# Side-chain choices in a minibinder for Arabidopsis MKP1

Let us begin with a methionine. It sits on a helix in the tyrosine phosphatase domain of MKP1 from Arabidopsis thaliana, part of a hydrophobic patch bordered by polar and charged residues. That patch is the target of our 65-residue minibinder. Every structure here is computer-generated, and every effect on binding is predicted from those structures rather than measured.

The target: ECSKVADHIYVGGDAVAKDKSILKNNGITHILNCVGFICPEYFKSDFCYRSLWLQDSPSEDITSILYDVFDYFEDVREQSGRIFVHCCQGVSRSTSLVIAYLMWREGQSFDDAFQYVKSARGIADPNMGFACQLLQCQKRVHA

The starting binder: SEARRKELLRKARTHFRLAEAAERAYQRGEPYDIAGLTFTPDELPDLVRMLILFGRLLIEEAEQQ

Structure prediction before any mutation:
């Protein structure tokens, strides 16, 4: 399932990442693949890709890459593009990056950003490590 | 399903137990370790709030099963 979670940001799992028609129907122009070690860039001629290698583990450090991800989200927004962010199931890794972006871009607390994303994608469920990491950095991550 | 509902409620109780433990650490002015991170007493009220939120959302989802 492909969920619009912010003005230019869509989230889903590998099933959506493999489906060109769903991506095209949502006007996707750019793809952030959180699981480059598992999922290839399925449609390189149709979309601009960036890949990350994130494990869905409480011990995975996501804070070190946040500003690079924010820059990419902003580059896409400035081009009037639409970015599809995915991991395997679109539950933890991809949603955590979008939550962090909303905290930074909109000045939202972790709780508010999480509830916003979860209202758009009911299966959003960052692992406890990602949630705790984002909670600890919420004062530092504001734009 | 009933199995899904029970699992959601189990997870909710876990979050509430963690929130209670974090609250006790806050009351004692002690740091609290969770998920491989250490939260200072100043950070604990936010952690307690987040854990309660997660637990409440799990109950709401369980009620829809």
């Amino acid at each position: 399932e492909c969920s619009k979670v912010a003005d230019h940001i869509y989230v889903g799992g590998d099933a959506v990442a493999k489906d060109k028609s769903i991506l095209k129907n949502n006007g996707i122009t750019h793809i952030l693949n959180c699981v480059g070690f598992i999922c290839p860039e399925y449609f390189k001629s149709d979309f601009c890709y960036r890949s990350l290698w994130l494990q869905d583990s409480p011990s995975e450090d996501i804070t070190s890459i946040l500003y690079d991800v924010f820059d990419y989200f902003e580059d896409v927004r400035e081009q009037s593009g639409r970015i599809f962010v995915h991991c395997c199931q679109g539950v933890s890794r991809s949603t955590s990056l979008v939550i962090a972006y909303l905290m930074w871009r909109e000045g939202q607390s972790f709780d508010d950003a999480f509830q916003y994303v979860k209202s758009a994608r009911g299966i959003a469920d960052p692992n406890m490590g990602f949630a705790c990491q984002l909670l600890q950095c919420q004062k530092r991550v504001h734009a | 399903s009933e199995a899904r509902r029970k699992e959601l409620l189990r997870k909710a109780r876990t979050h509430f137990r963690l929130a209670e433990a974090a609250e006790r650490a806050y009351q004692r002015g002690e740091p609290y370790d969770i998920a491989g991170l250490t939260f200072t007493p100043d950070e604990l009220p936010d952690l307690v709030r987040m854990l309660i939120l997660f637990g409440r959302l799990l109950i709401e989802e369980a009620e829809q099963q």

Our methionine is the target's M128. The binder covers it and its neighbours with two strands, a loop and its second helix. Substitutions are always in the binder, and residues numbered above 65 always belong to the target. Each design is built on, and compared with, the best so far, which we call the incumbent.

1. F54L changes a second-helix phenylalanine that rests against the target's F110, F114 and A131. If the binder undergoes this substitution, its complex is predicted to form more readily, and we carry it forward. Leucine keeps only the F114 contact, while salt bridges appear from binder K11 to D125 and from binder E61 to K118. Perhaps the smaller side chain lets the helices settle differently.

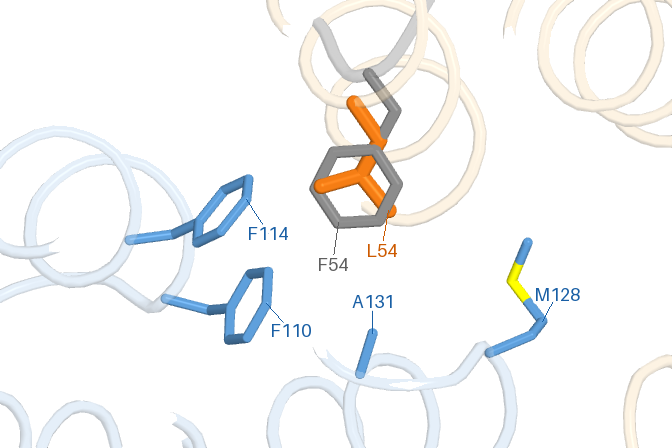
F54L beside target F110, F114, M128 and A131, with the old side chain gray, the new one orange and target residues blue. Each close-up shows one of several predicted models, with close polar atoms joined by dashes; the text counts only contacts that most of the models share.

2. In E30R+L53T+L58H, loop residue E30 has no lasting target contact; on the second helix, L53 lies against D111 and Q115, and L58 grazes D125. Of the two, incumbent and variant, the better predicted binder is the variant, so all three substitutions stay. T53 hydrogen-bonds to D111 and still touches Q115, which binder L57 now reaches too. R30 stays free, and H58 only brushes D125. Polar side chains may suit this rim, but no single substitution can claim the credit.

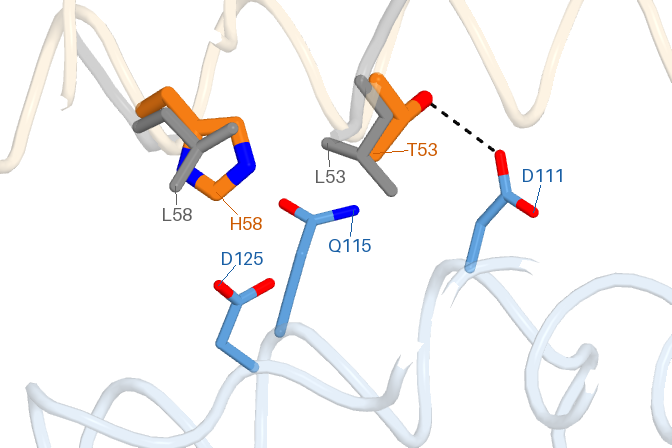
L53T+L58H with target D111, Q115 and D125.

3. Now take K6R+E43Q+R49K. K6, on the first helix, has no steady partner; on the second, E43 hydrogen-bonds to Q136 and R49 skims D111. With these substitutions, the modelled binder appears to hold the target less tightly. Q43 keeps the hydrogen bond, the other two positions engage no more than before, and binder T53 loses Q115. The contacts do not clearly explain the decline.

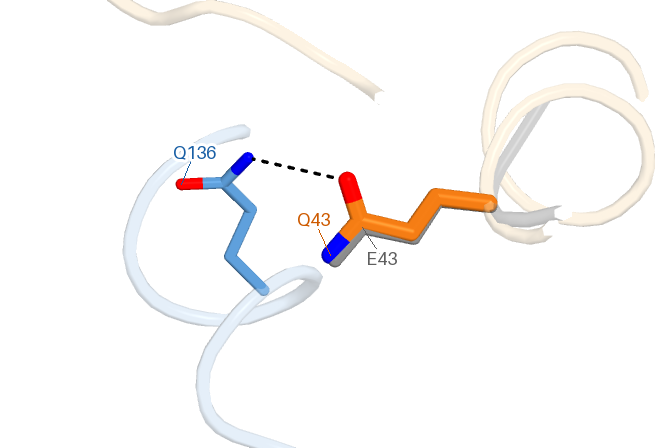
E43Q with target Q136.

4. The binder is next altered by L37W+R49H+M50H. L37, on the second strand, touches C132, Q133 and Q136; R49 grazes D111; and M50, on the second helix, nestles among F110, A131, C132 and L135. The predicted grip is greatly loosened. W37 hydrogen-bonds to the backbone of target P58, and H49 leans on D111. H50 gives up A131 and C132 for F114 and a hydrogen bond to D111, and binder K11 loses its salt bridge. A polar ring in a hydrophobic hollow is a plausible cause, though not an isolated one.

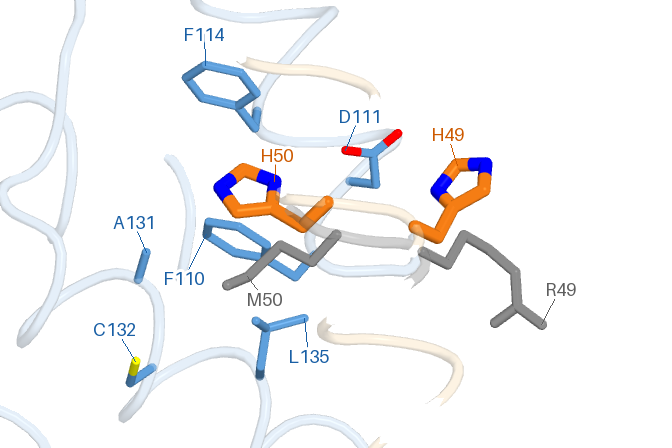
R49H+M50H with target F110, D111, F114, A131, C132 and L135.

5. T53L restores leucine where threonine hydrogen-bonds to D111 and touches Q115. Where this substitution is made, computed affinity is essentially preserved, and the incumbent stays. Leucine contacts both residues, while binder L57 loses Q115. The hydrogen bond apparently offers little over simple packing.

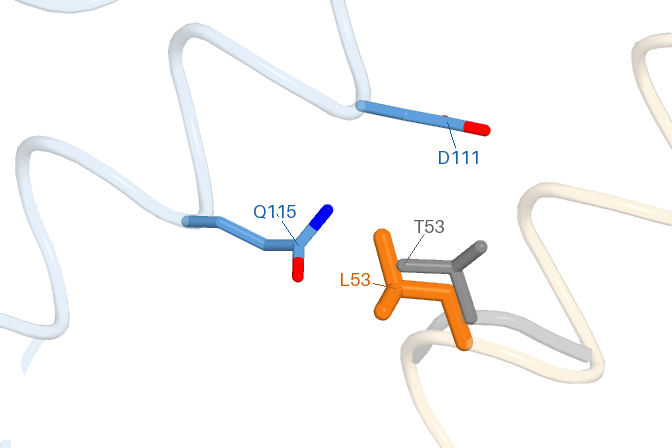
T53L with target D111 and Q115.

6. H58R replaces the histidine that brushes D125. With it applied, binding is expected to be reduced. Arginine forms a salt bridge to D125, but binder K11 loses its own. Around M128, binder H15 and I34 let go as L54 moves in. The new bridge may merely displace the old one, at some cost to packing.

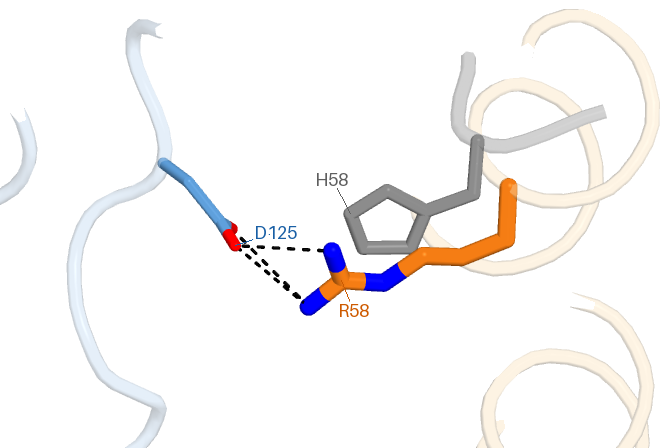
H58R with target D125.

7. E61Q changes the glutamate, late in the second helix, that pairs with K118. If the binder takes this substitution, the complex is predicted to form far less readily. Glutamine only skims K118, G122 and I123. New contacts arise elsewhere, including a salt bridge from binder E43 to K139, but binder A35 and L51 lose M128. Since the two side chains are similar in size, the lost charge is the likely cause.

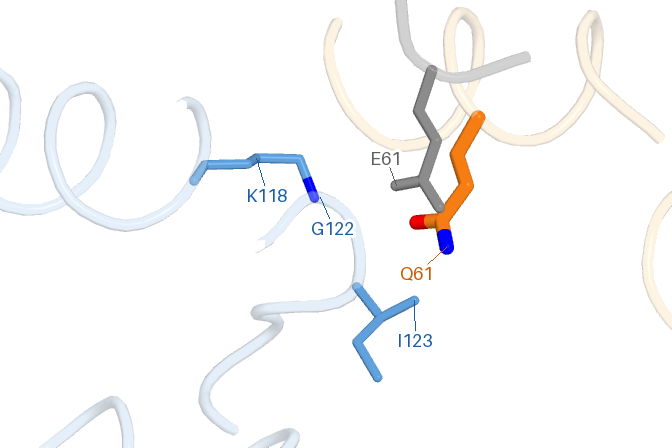
E61Q with target K118, G122 and I123.

8. R10K changes a first-helix arginine with no regular target partner. Between incumbent and variant, neither is clearly the better predicted binder, so R10 stays. Lysine finds no partner either, as we might expect when charge is conserved away from the interface.

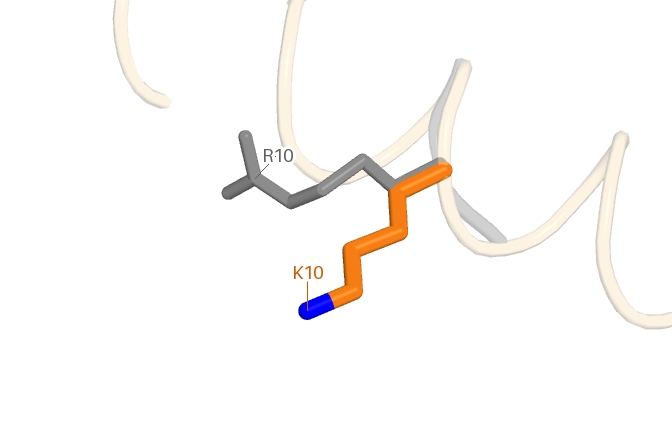
R10K, with no target residue near enough to draw.

9. Consider L18I+L37Y+M50N. L18, on the first helix, grazes M128; L37 lies along C132, Q133 and Q136; and M50 occupies its hollow. With these substitutions, the binder is predicted to bind far less tightly. It adopts no reliable position on the target, so we have no new contacts to read. A short, polar asparagine may suit the hollow poorly, but the other substitutions could contribute.

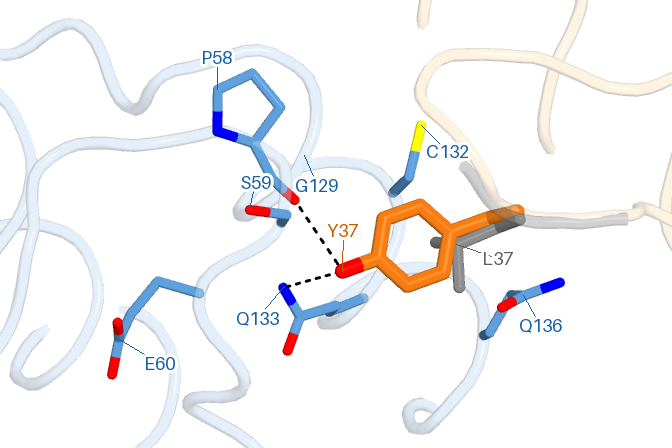
L37Y with target P58, G129, C132, Q133 and Q136 among the residues drawn.

10. The binder is altered by M50N+L51V+L57W, all on the second helix. M50 sits in the hollow, L51 meets M128, and L57 touches F114, Q115 and K118. Its computed grip is thereby much loosened, and no trustworthy arrangement emerges. Shrinking two packed side chains while enlarging another may spoil the fit, though we cannot divide the blame.

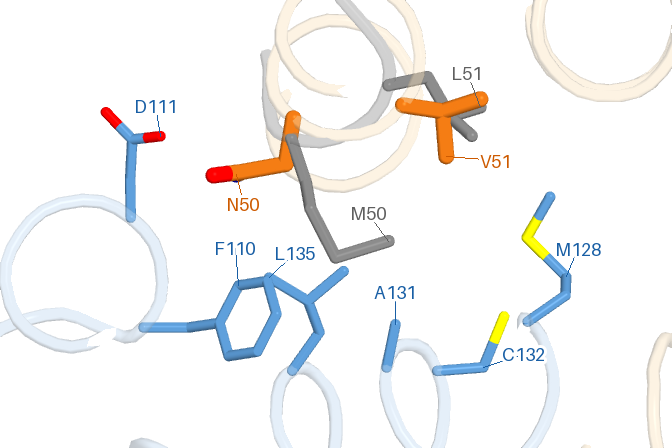
M50N+L51V with target F110, D111, M128, A131, C132 and L135.

11. M50K changes only the methionine among F110, A131, C132 and L135. Where it is made, predicted affinity falls steeply, and the binder's placement becomes uncertain. Lysine is long and flexible like methionine, so the probable cost is burying a charge.

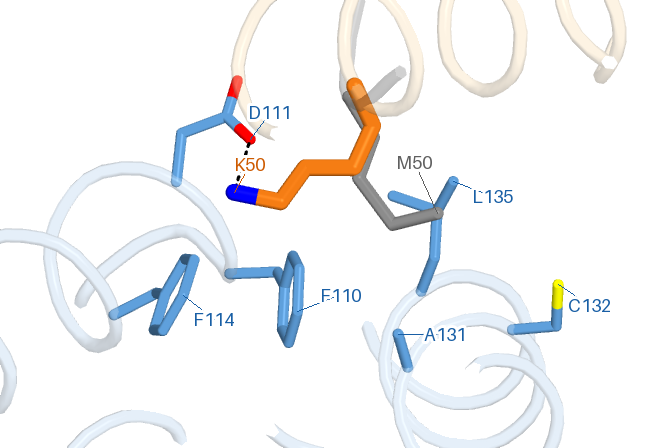
M50K with target F110, D111, F114, A131, C132 and L135.

12. M50I offers those same neighbours a branched hydrophobic residue. With it applied, binding is expected to be greatly reduced. Isoleucine touches F110 and D111 but misses A131, C132 and L135, and binder H15 and A35 lose M128. Hydrophobicity alone seems insufficient: a side chain that branches near the backbone probably lacks methionine's reach.

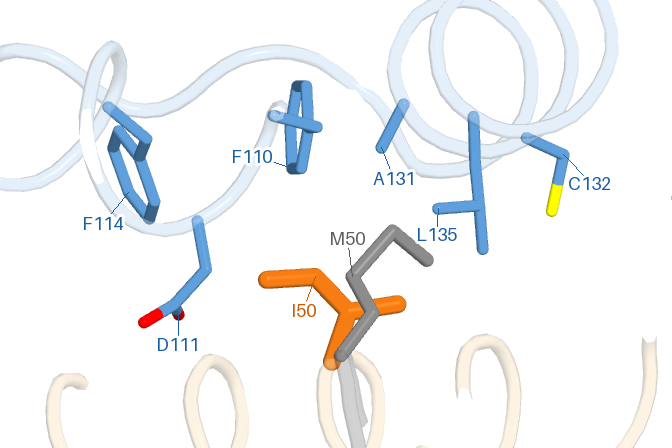
M50I with target F110, D111, F114, A131, C132 and L135.

13. H15D replaces a first-helix histidine resting on M128. If the binder undergoes it, the complex is predicted to form slightly more readily, and this design becomes the incumbent. Aspartate hardly reaches M128, but binder L54 now does, and binder H58 hydrogen-bonds to D125. The small benefit may therefore be indirect.

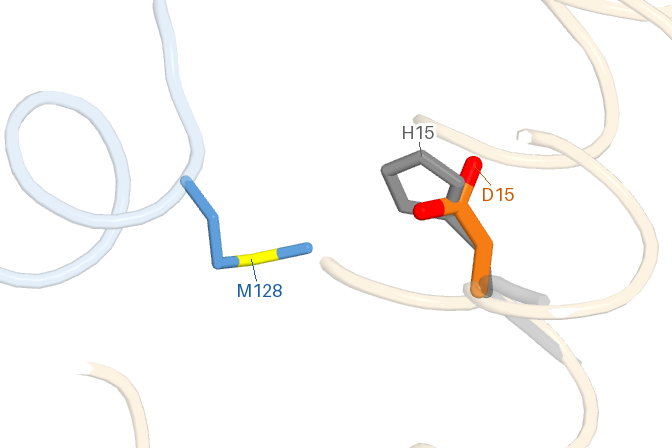
H15D with target M128.

14. M50I is now made in the new incumbent, where methionine still meets F110, A131, C132 and L135. Of the two, the better predicted binder is the incumbent, by far. Isoleucine keeps F110 and L135 but misses A131 and C132, while binder F39 and L47 lose L135. Shape again seems to be the problem.

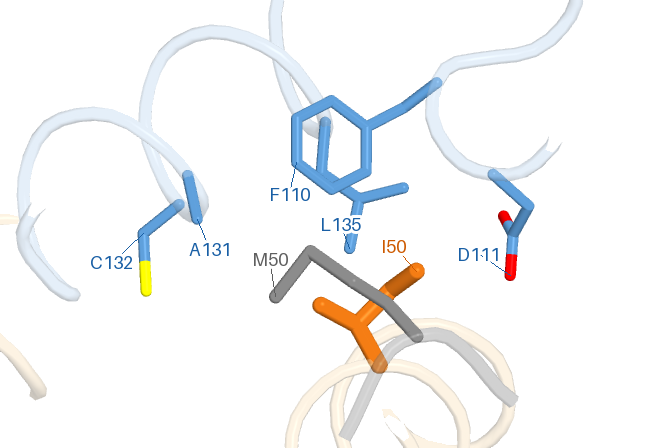
M50I with target F110, D111, A131, C132 and L135.

15. T53L also returns, replacing the threonine that bonds to D111 and touches Q115. With it, the modelled binder appears to bind about as tightly, and T53 stays. Leucine lies against both partners, while binder L37 loses Q136 and binder R56 loses its hydrogen bond to Q115. This rim position seems to accept either chemistry.

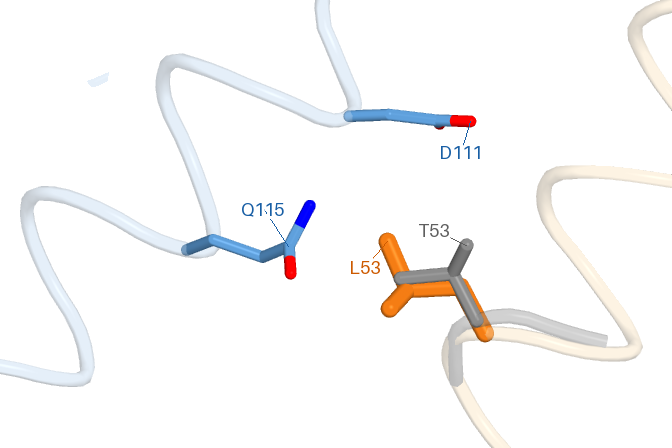
T53L beside target D111 and Q115.

16. The binder is altered by M50R, in the hollow lined by F110, A131, C132 and L135. Its predicted grip is severely loosened, and no dependable complex is modelled. As with lysine, a charged tip probably cannot be accommodated there, even with D111 nearby.

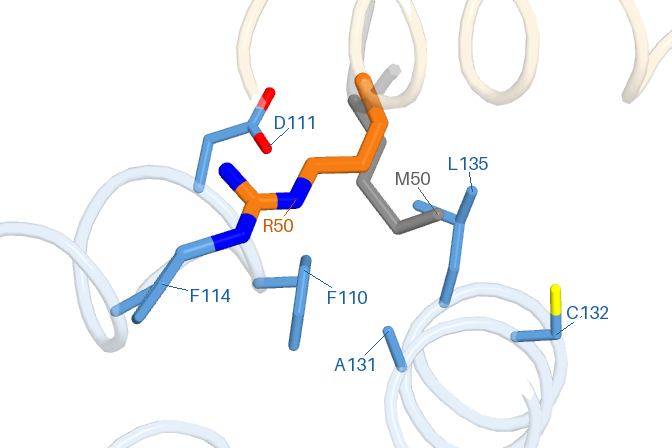
M50R with target F110, D111, F114, A131, C132 and L135.

17. F39Q replaces a second-strand phenylalanine covering C132, L135 and Q136. Where it is made, computed affinity drops sharply. Glutamine retains only Q136. Binder E43 loses its hydrogen bond, and binder M50 loses C132 while gaining a backbone hydrogen bond with D111. The ring likely both covers hydrophobic surface and steadies its neighbours.

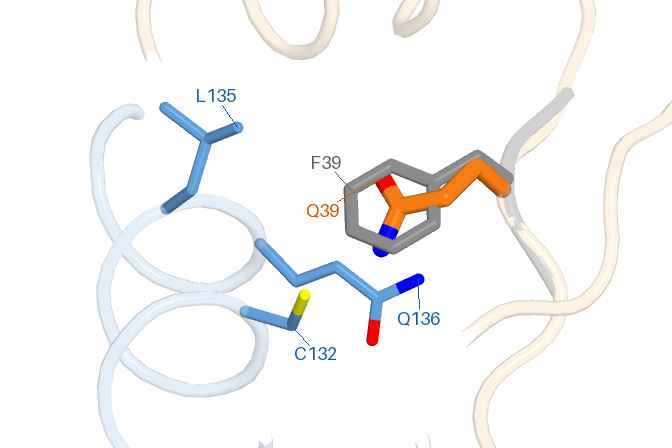
F39Q with target C132, L135 and Q136.

The best overall is design 13, which carries H15D+E30R+L53T+F54L+L58H. It is predicted to bind far better than the starting binder, and its interface is modelled with confidence.

Its sequence: SEARRKELLRKARTDFRLAEAAERAYQRGRPYDIAGLTFTPDELPDLVRMLITLGRLHIEEAEQQ

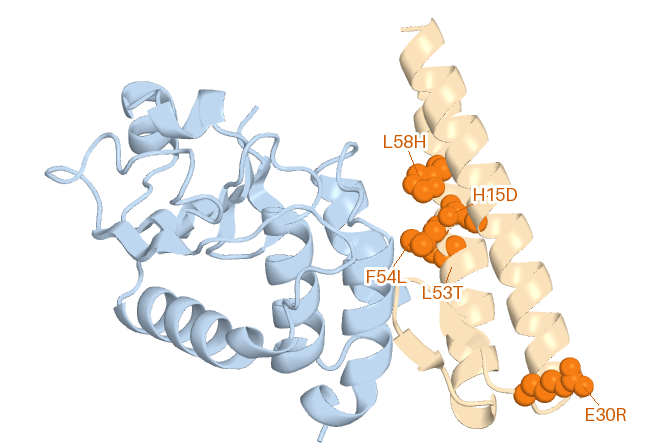
The whole final complex, with the target pale blue, the binder pale orange and the side chains that differ from the start as orange spheres.

So what does this target want? At the centre, the predictions favor a long, unbranched, uncharged methionine at binder position 50 and a hydrophobic ring at 39, over C132 and L135. They prefer leucine to phenylalanine at 54, against F114 and M128. Binder I34, A35, L37, L47, L51 and L57 complete the hydrophobic face, although none is tested alone.

At the rim, the predictions favor a negative charge at binder position 61, opposite K118, and slightly prefer aspartate to histidine at 15. Position 53 takes threonine or leucine. They argue against positive charge or early branching at 50, glutamine at 39 or 61, and arginine at 58, where it may compete with the binder's own K11 for the target's D125.